The starting design is a 91-residue minibinder that lays a three-stranded sheet against the fibronectin type-III domain of human von Willebrand factor A domain-containing protein 1. Every structure and binding verdict here is computed, not measured.

Target sequence: RPQQLHATEITSSGFRLAWPPLLTADSGYYVLELVPSAQPGAARRQQLPGNATDWIWAGLDPDTDYDVALVPESNVRLLRPQILRVRTRPG

Starting design: SEEELRRRMYEELKEEIRRELREHGPDRDEELLERLLERLFRRIERYVANVESIDLDFYDQDGREYFYVLFYADGRYFLFVFDVEEVLRER

The binder's first two strands follow the target from Arg80 to Arg85, with binder Asp55 and Asp57 forming salt bridges to target Arg80. On the third strand, binder Tyr77, Leu79 and Val81 cover the target's sheet. Binder Arg43 and Phe80 meet Pro40 in a target loop.

## Trial 1

When it comes to Asp57 to Phe with Phe80 to Val, predicted binding gets much worse. Binder Asp57 pairs with target Arg80, a charge that phenylalanine cannot balance, while valine offers target Pro40 less surface than Phe80 does. The variant cannot be placed reliably, so either loss is only a possible cause.

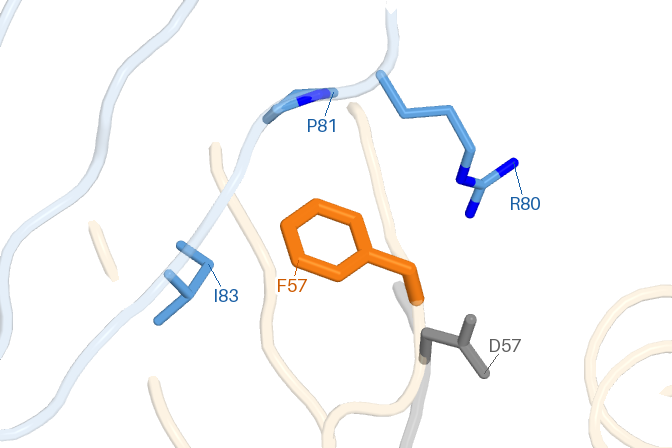
Binder Asp57 to Phe, with the old side chain gray, the new one orange, and target Arg80, Pro81 and Ile83 blue. Here and below, any dashes link polar atoms that lie close in one sampled model; a bond that most other predictions lack is treated as absent in the text.

## Trial 2

Arg43 to Gln, Asp60 to Ser, Gln61 to Phe and Tyr77 to Val count as a heavy loss for predicted binding. Binder Tyr77 lies across target Val31, Glu33 and Val71 and hydrogen-bonds to Glu73. Valine lacks both its reach and its hydroxyl. Phenylalanine likewise lacks the amide of Gln61, which bonds to the backbone of target Arg85. No dependable complex emerges, and the blame cannot be divided.

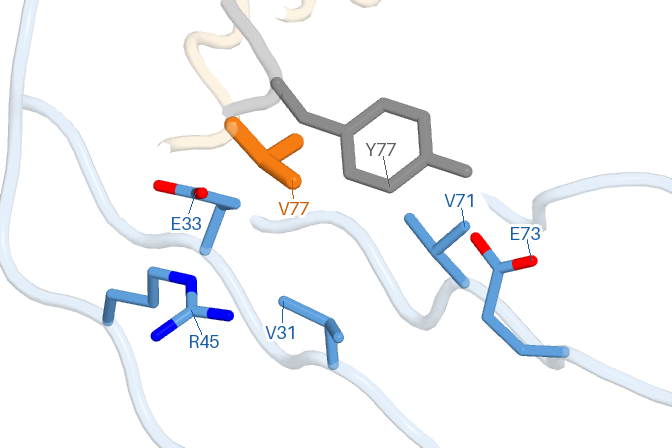
Binder Tyr77 to Val, beside target Val31, Glu33, Val71 and Glu73.

## Trial 3

Model output for Tyr59 to Arg, Gln61 to Val, Tyr68 to Lys and Leu70 to Arg: severely impaired binding. Binder Tyr59, Tyr68 and Leu70 cover the nonpolar target residues Ile83 and Pro81. Positive charges probably suit that patch poorly, especially beside target Arg80, although the variant's own contacts are uncertain.

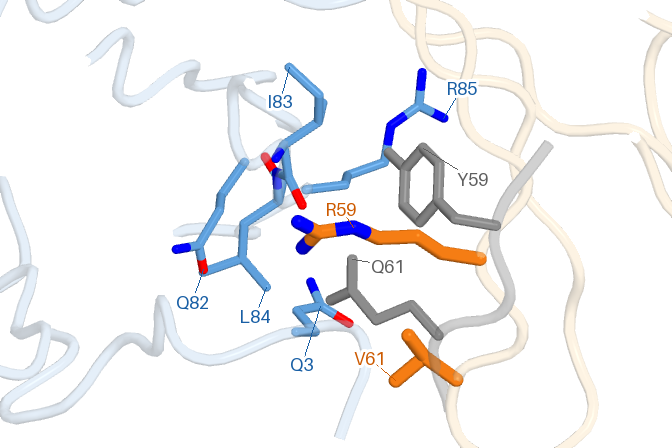
Binder Gln61 to Val and Tyr59 to Arg, overlaid on the earlier pose near target Ile83, Leu84 and Arg85.

## Trial 4

With Leu56 to Asp, Tyr77 to Ala, Phe80 to Trp and Val81 to His, predicted binding falls sharply. Alanine removes the broad Tyr77 ring, and larger side chains arrive opposite target Pro40 and Asp67. Aspartate may also unsettle the first strand. Without a trustworthy placement, these explanations remain open.

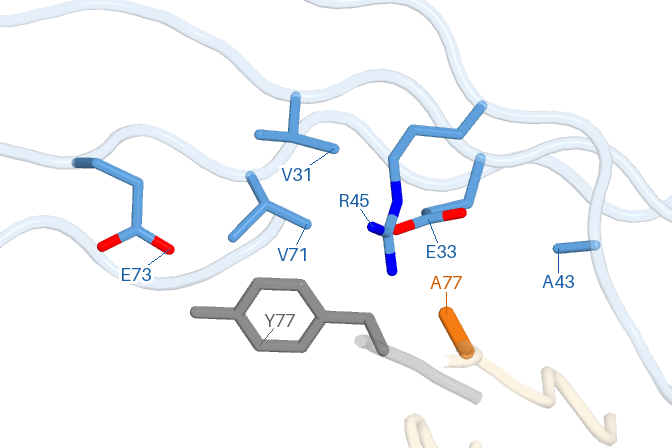
Binder Tyr77 to Ala, with target Val31, Glu33, Val71 and Glu73.

## Trial 5

Arg43 to Val with Leu56 to Phe rates as roughly neutral for predicted binding. Binder position 56 keeps its hydrogen bond to target Arg80, plausibly because the bond uses the backbone. Val43 gives up the contact with target Pro40, while binder Leu70 gains one with target Val71. Neither mutation is kept.

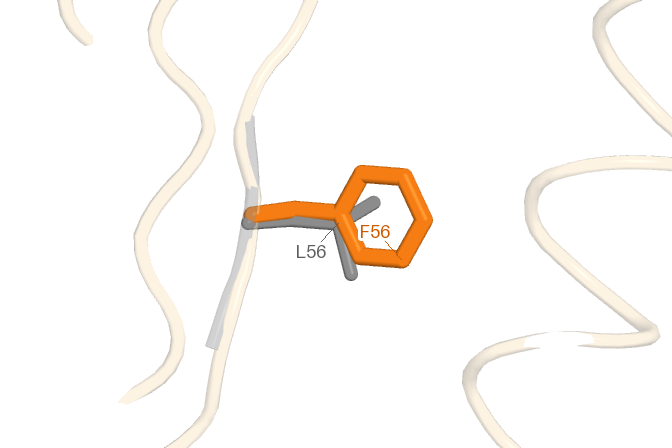
Binder Leu56 to Phe, with no target residue near enough to draw.

## Trial 6

Model output for Leu5 to Met, Ile17 to Val, Phe71 to Val and Asp74 to Glu: essentially unaltered binding. None of these positions has a lasting target contact before or after. The starting sequence remains the working design.

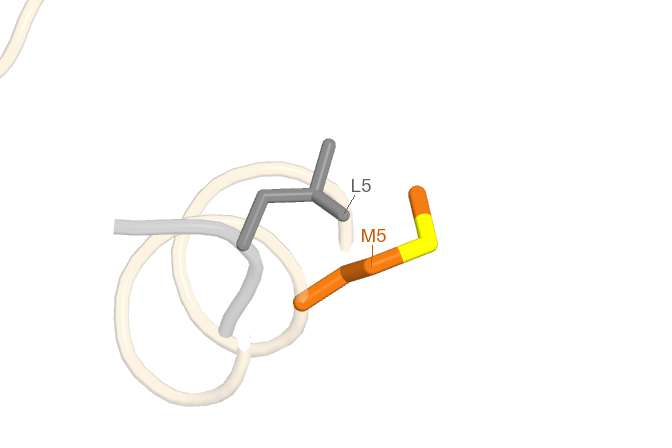
Binder Leu5 to Met, with the old binder overlaid on the new pose and no target residue in range.

## Trial 7

When it comes to Leu5 to Met, Tyr10 to Phe, His24 to Ala and Phe78 to Tyr, predicted binding gets better. On the binder's first helix, Phe10 now grazes target Pro40, and Lys14 settles against the same proline. Losing the hydroxyl may help the helix approach this nonpolar ring. The other mutated positions stay off the target, but no mutation is tested alone. All four enter the working design.

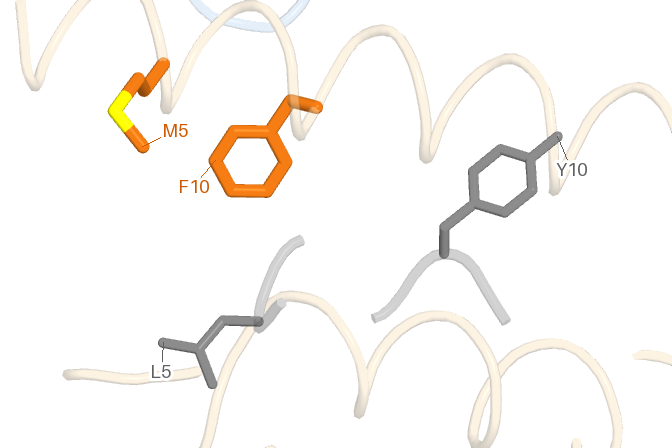
Binder Tyr10 to Phe and Leu5 to Met, with the old binder overlaid on the new pose and no target residue close enough to show.

## Trial 8

Glu20 to Leu with Tyr59 to Trp comes out about neutral for predicted binding. The larger ring keeps target Ile83 and reaches Leu84, while binder Leu20 stays off the interface. Binder Lys14 and Phe80 lose touch with target Pro40, which may offset the gain. The pair is not carried forward.

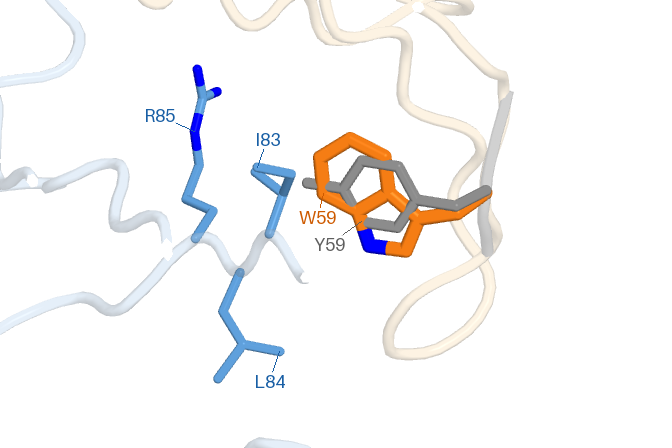
Binder Tyr59 to Trp, beside target Ile83, Leu84 and Arg85.

## Trial 9

Model output for Gln61 to Tyr, Gly75 to Asp, Arg76 to Trp and Val81 to Lys: greatly impaired binding. In the working design, binder Gln61 and Val81 both hydrogen-bond with target Arg85, and Val81 rests against target Asp67. Longer side chains may disturb that fit, though the new arrangement is unresolved. Any relief of repulsion between binder Arg76 and target Arg45 fails to compensate.

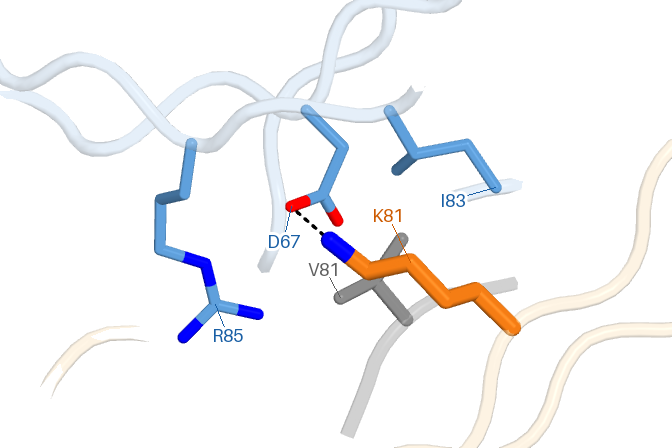
Binder Val81 to Lys, with target Asp67, Ile83 and Arg85.

## Trial 10

With Tyr59 to Trp and Leu79 to Asn, predicted binding gets far worse. Binder Leu79 sits snugly against target Asp67, Val68 and Ile83, whereas asparagine only brushes them and their neighbors. Binder Lys14 and Tyr77 also lose target Pro40 and Glu33, respectively. Trp59 makes the same contacts as in trial 8, so the polar amide in a largely nonpolar site is the likelier cause.

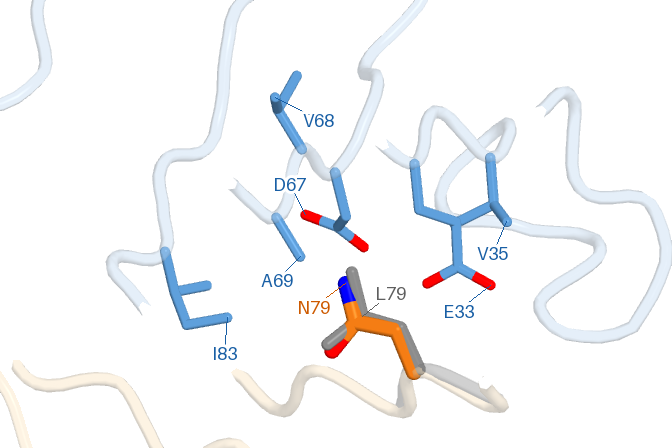
Binder Leu79 to Asn, among target Asp67, Val68, Ala69 and Ile83.

## Trial 11

Lys14 to His with Leu79 to His is a major setback for predicted binding. His79 keeps leucine's partners and adds target Ala69, so lost contact there is not the explanation, though burying a polar ring may be costly. His14 still meets target Pro40 but lacks lysine's hydrogen bond to the target Ser37 backbone. Binder Phe80 also leaves Pro40, and binder Val81 loses its backbone bond to target Arg85.

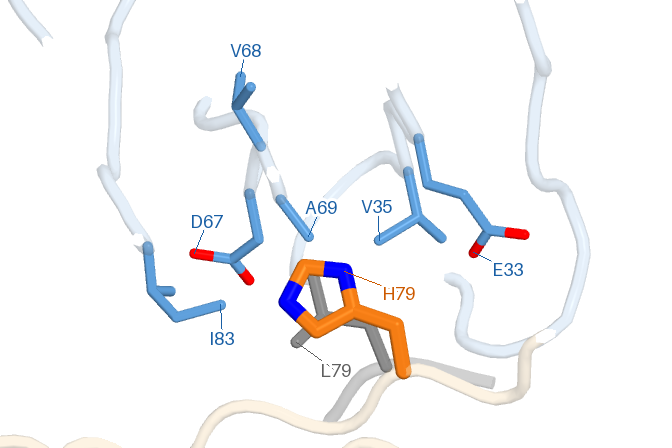
Binder Leu79 to His, among target Asp67, Val68, Ala69 and Ile83.

## Trial 12

Model output for Asp57 to Leu, Tyr59 to Asp, Tyr66 to His and Leu79 to Ser: much weaker binding. The mutations remove a charge partner of target Arg80, shrink the ring against target Arg85, and offer small polar groups to target Ile83. This mismatch probably explains why the model finds no convincing fit.

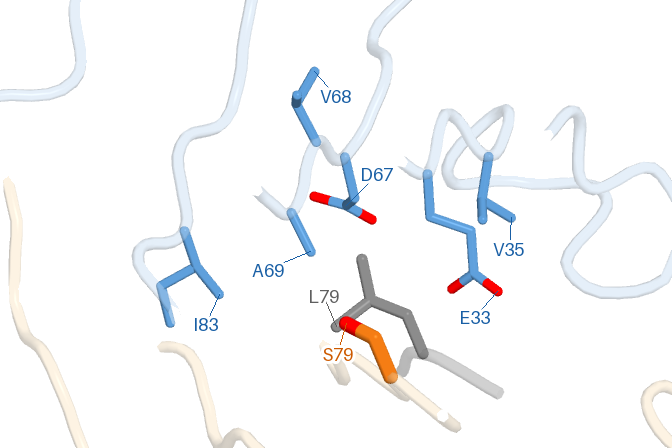
Binder Leu79 to Ser, facing target Asp67, Val68, Ala69 and Ile83.

## Trial 13

When it comes to Asp55 to Tyr, Asp57 to Tyr, Tyr68 to Asp and Leu79 to Val, predicted binding drops steeply. Both aspartates that bridge to target Arg80 disappear, along with the tyrosine that hydrogen-bonds to it. Valine stays nonpolar but may be too short to replace leucine against target Ile83. The modelled complex is too uncertain to confirm either explanation.

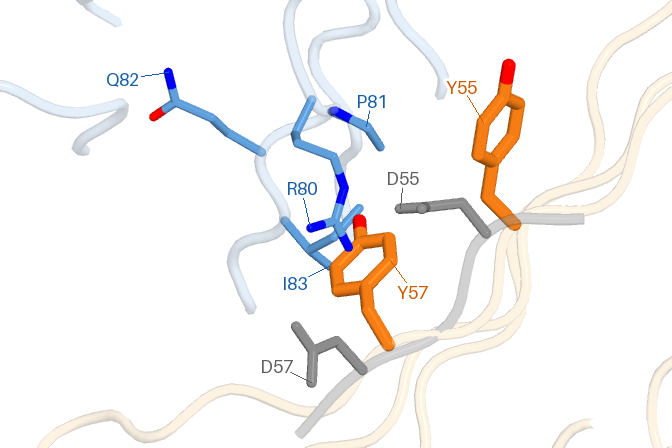
Binder Asp55 to Tyr and Asp57 to Tyr, overlaid on the earlier pose near target Arg80, Pro81, Gln82 and Ile83.

## Trial 14

Met5 to Glu with Arg43 to Lys is close to neutral for predicted binding. Neither helix position holds on to the target in the working design or the variant, which fits the result. The trial 7 sequence remains the working design.

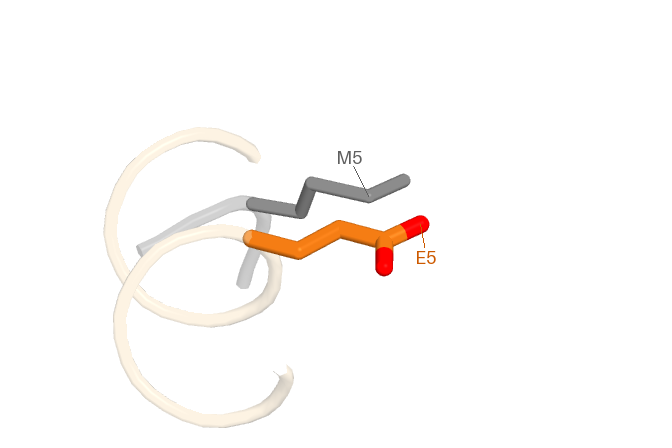
Binder Met5 to Glu, with no target residue within drawing range.

## Trial 15

Model output for Arg39 to Ala with Tyr59 to Trp: improved binding. Trp59 again spans target Ile83 and Leu84, while position 39 on the second helix stays off the target. Binder Glu3 and Arg6 gain target Gly41, and binder Leu79 gains target Ala69. In exchange, binder Lys14 leaves target Pro40, Gln61 leaves target Leu84, and Val81 loses its bond to target Arg85.

Since Trp59 brings no net gain in trial 8, Ala39 may help indirectly, but the contacts do not show how. Both mutations join the working design.

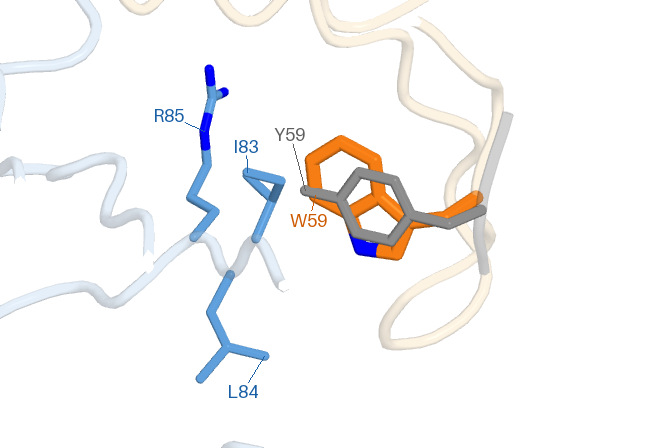
Binder Tyr59 to Trp, alongside target Ile83, Leu84 and Arg85.

## Trial 16

With Glu3 to Gln, Arg6 to Glu, Phe10 to Pro and Leu79 to Tyr, predicted binding gets much worse. Binder Glu3, Arg6 and Phe10 line the target loop from Pro40 to Ala42, and proline is likely to distort their helix. Tyrosine may overfill the Leu79 site. Neither idea can be checked, because the variant has no reliable placement.

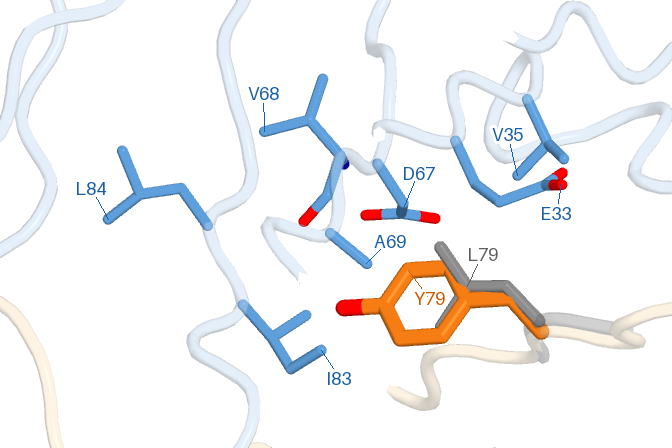
Binder Leu79 to Tyr, overlaid on the earlier pose near target Asp67, Val68, Ala69 and Ile83.

## The resulting design

The best design comes from trial 15 and is predicted to bind far better than the start. It carries Leu5 to Met, Tyr10 to Phe, His24 to Ala, Arg39 to Ala, Tyr59 to Trp and Phe78 to Tyr.

Final sequence: SEEEMRRRMFEELKEEIRRELREAGPDRDEELLERLLEALFRRIERYVANVESIDLDFWDQDGREYFYVLFYADGRYYLFVFDVEEVLRER

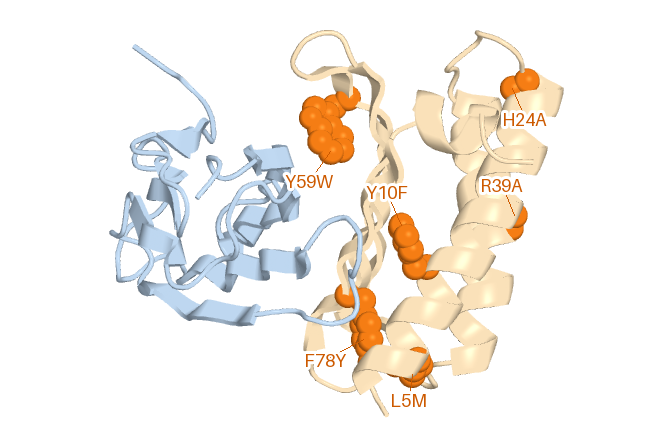
The whole final complex, with the target pale blue, the binder pale orange and side chains that differ from the start as orange spheres.

## What the target wants

The predictions favor a binder sheet with a nonpolar center and matched polar partners around it. Binder Leu79 fits against target Val68, Ala69 and Ile83, while aromatic rings at binder positions 59 and 68 also cover Ile83. Binder Asp57 and Tyr68 supply a negative charge and a hydrogen bond for target Arg80. Binder Tyr77 provides a broad ring and a bond to target Glu73, and binder Gln61 and Tyr66 hold target Arg85. Contact between the first helix and the target's Pro40 loop accompanies both improvements.

The predictions argue against polar or bulky replacements for Leu79, small side chains at position 77, charges over target Pro81 and Ile83, and removal of the acids facing target Arg80. Every trial combines mutations, so these preferences are inferences, with leucine at position 79 the best supported.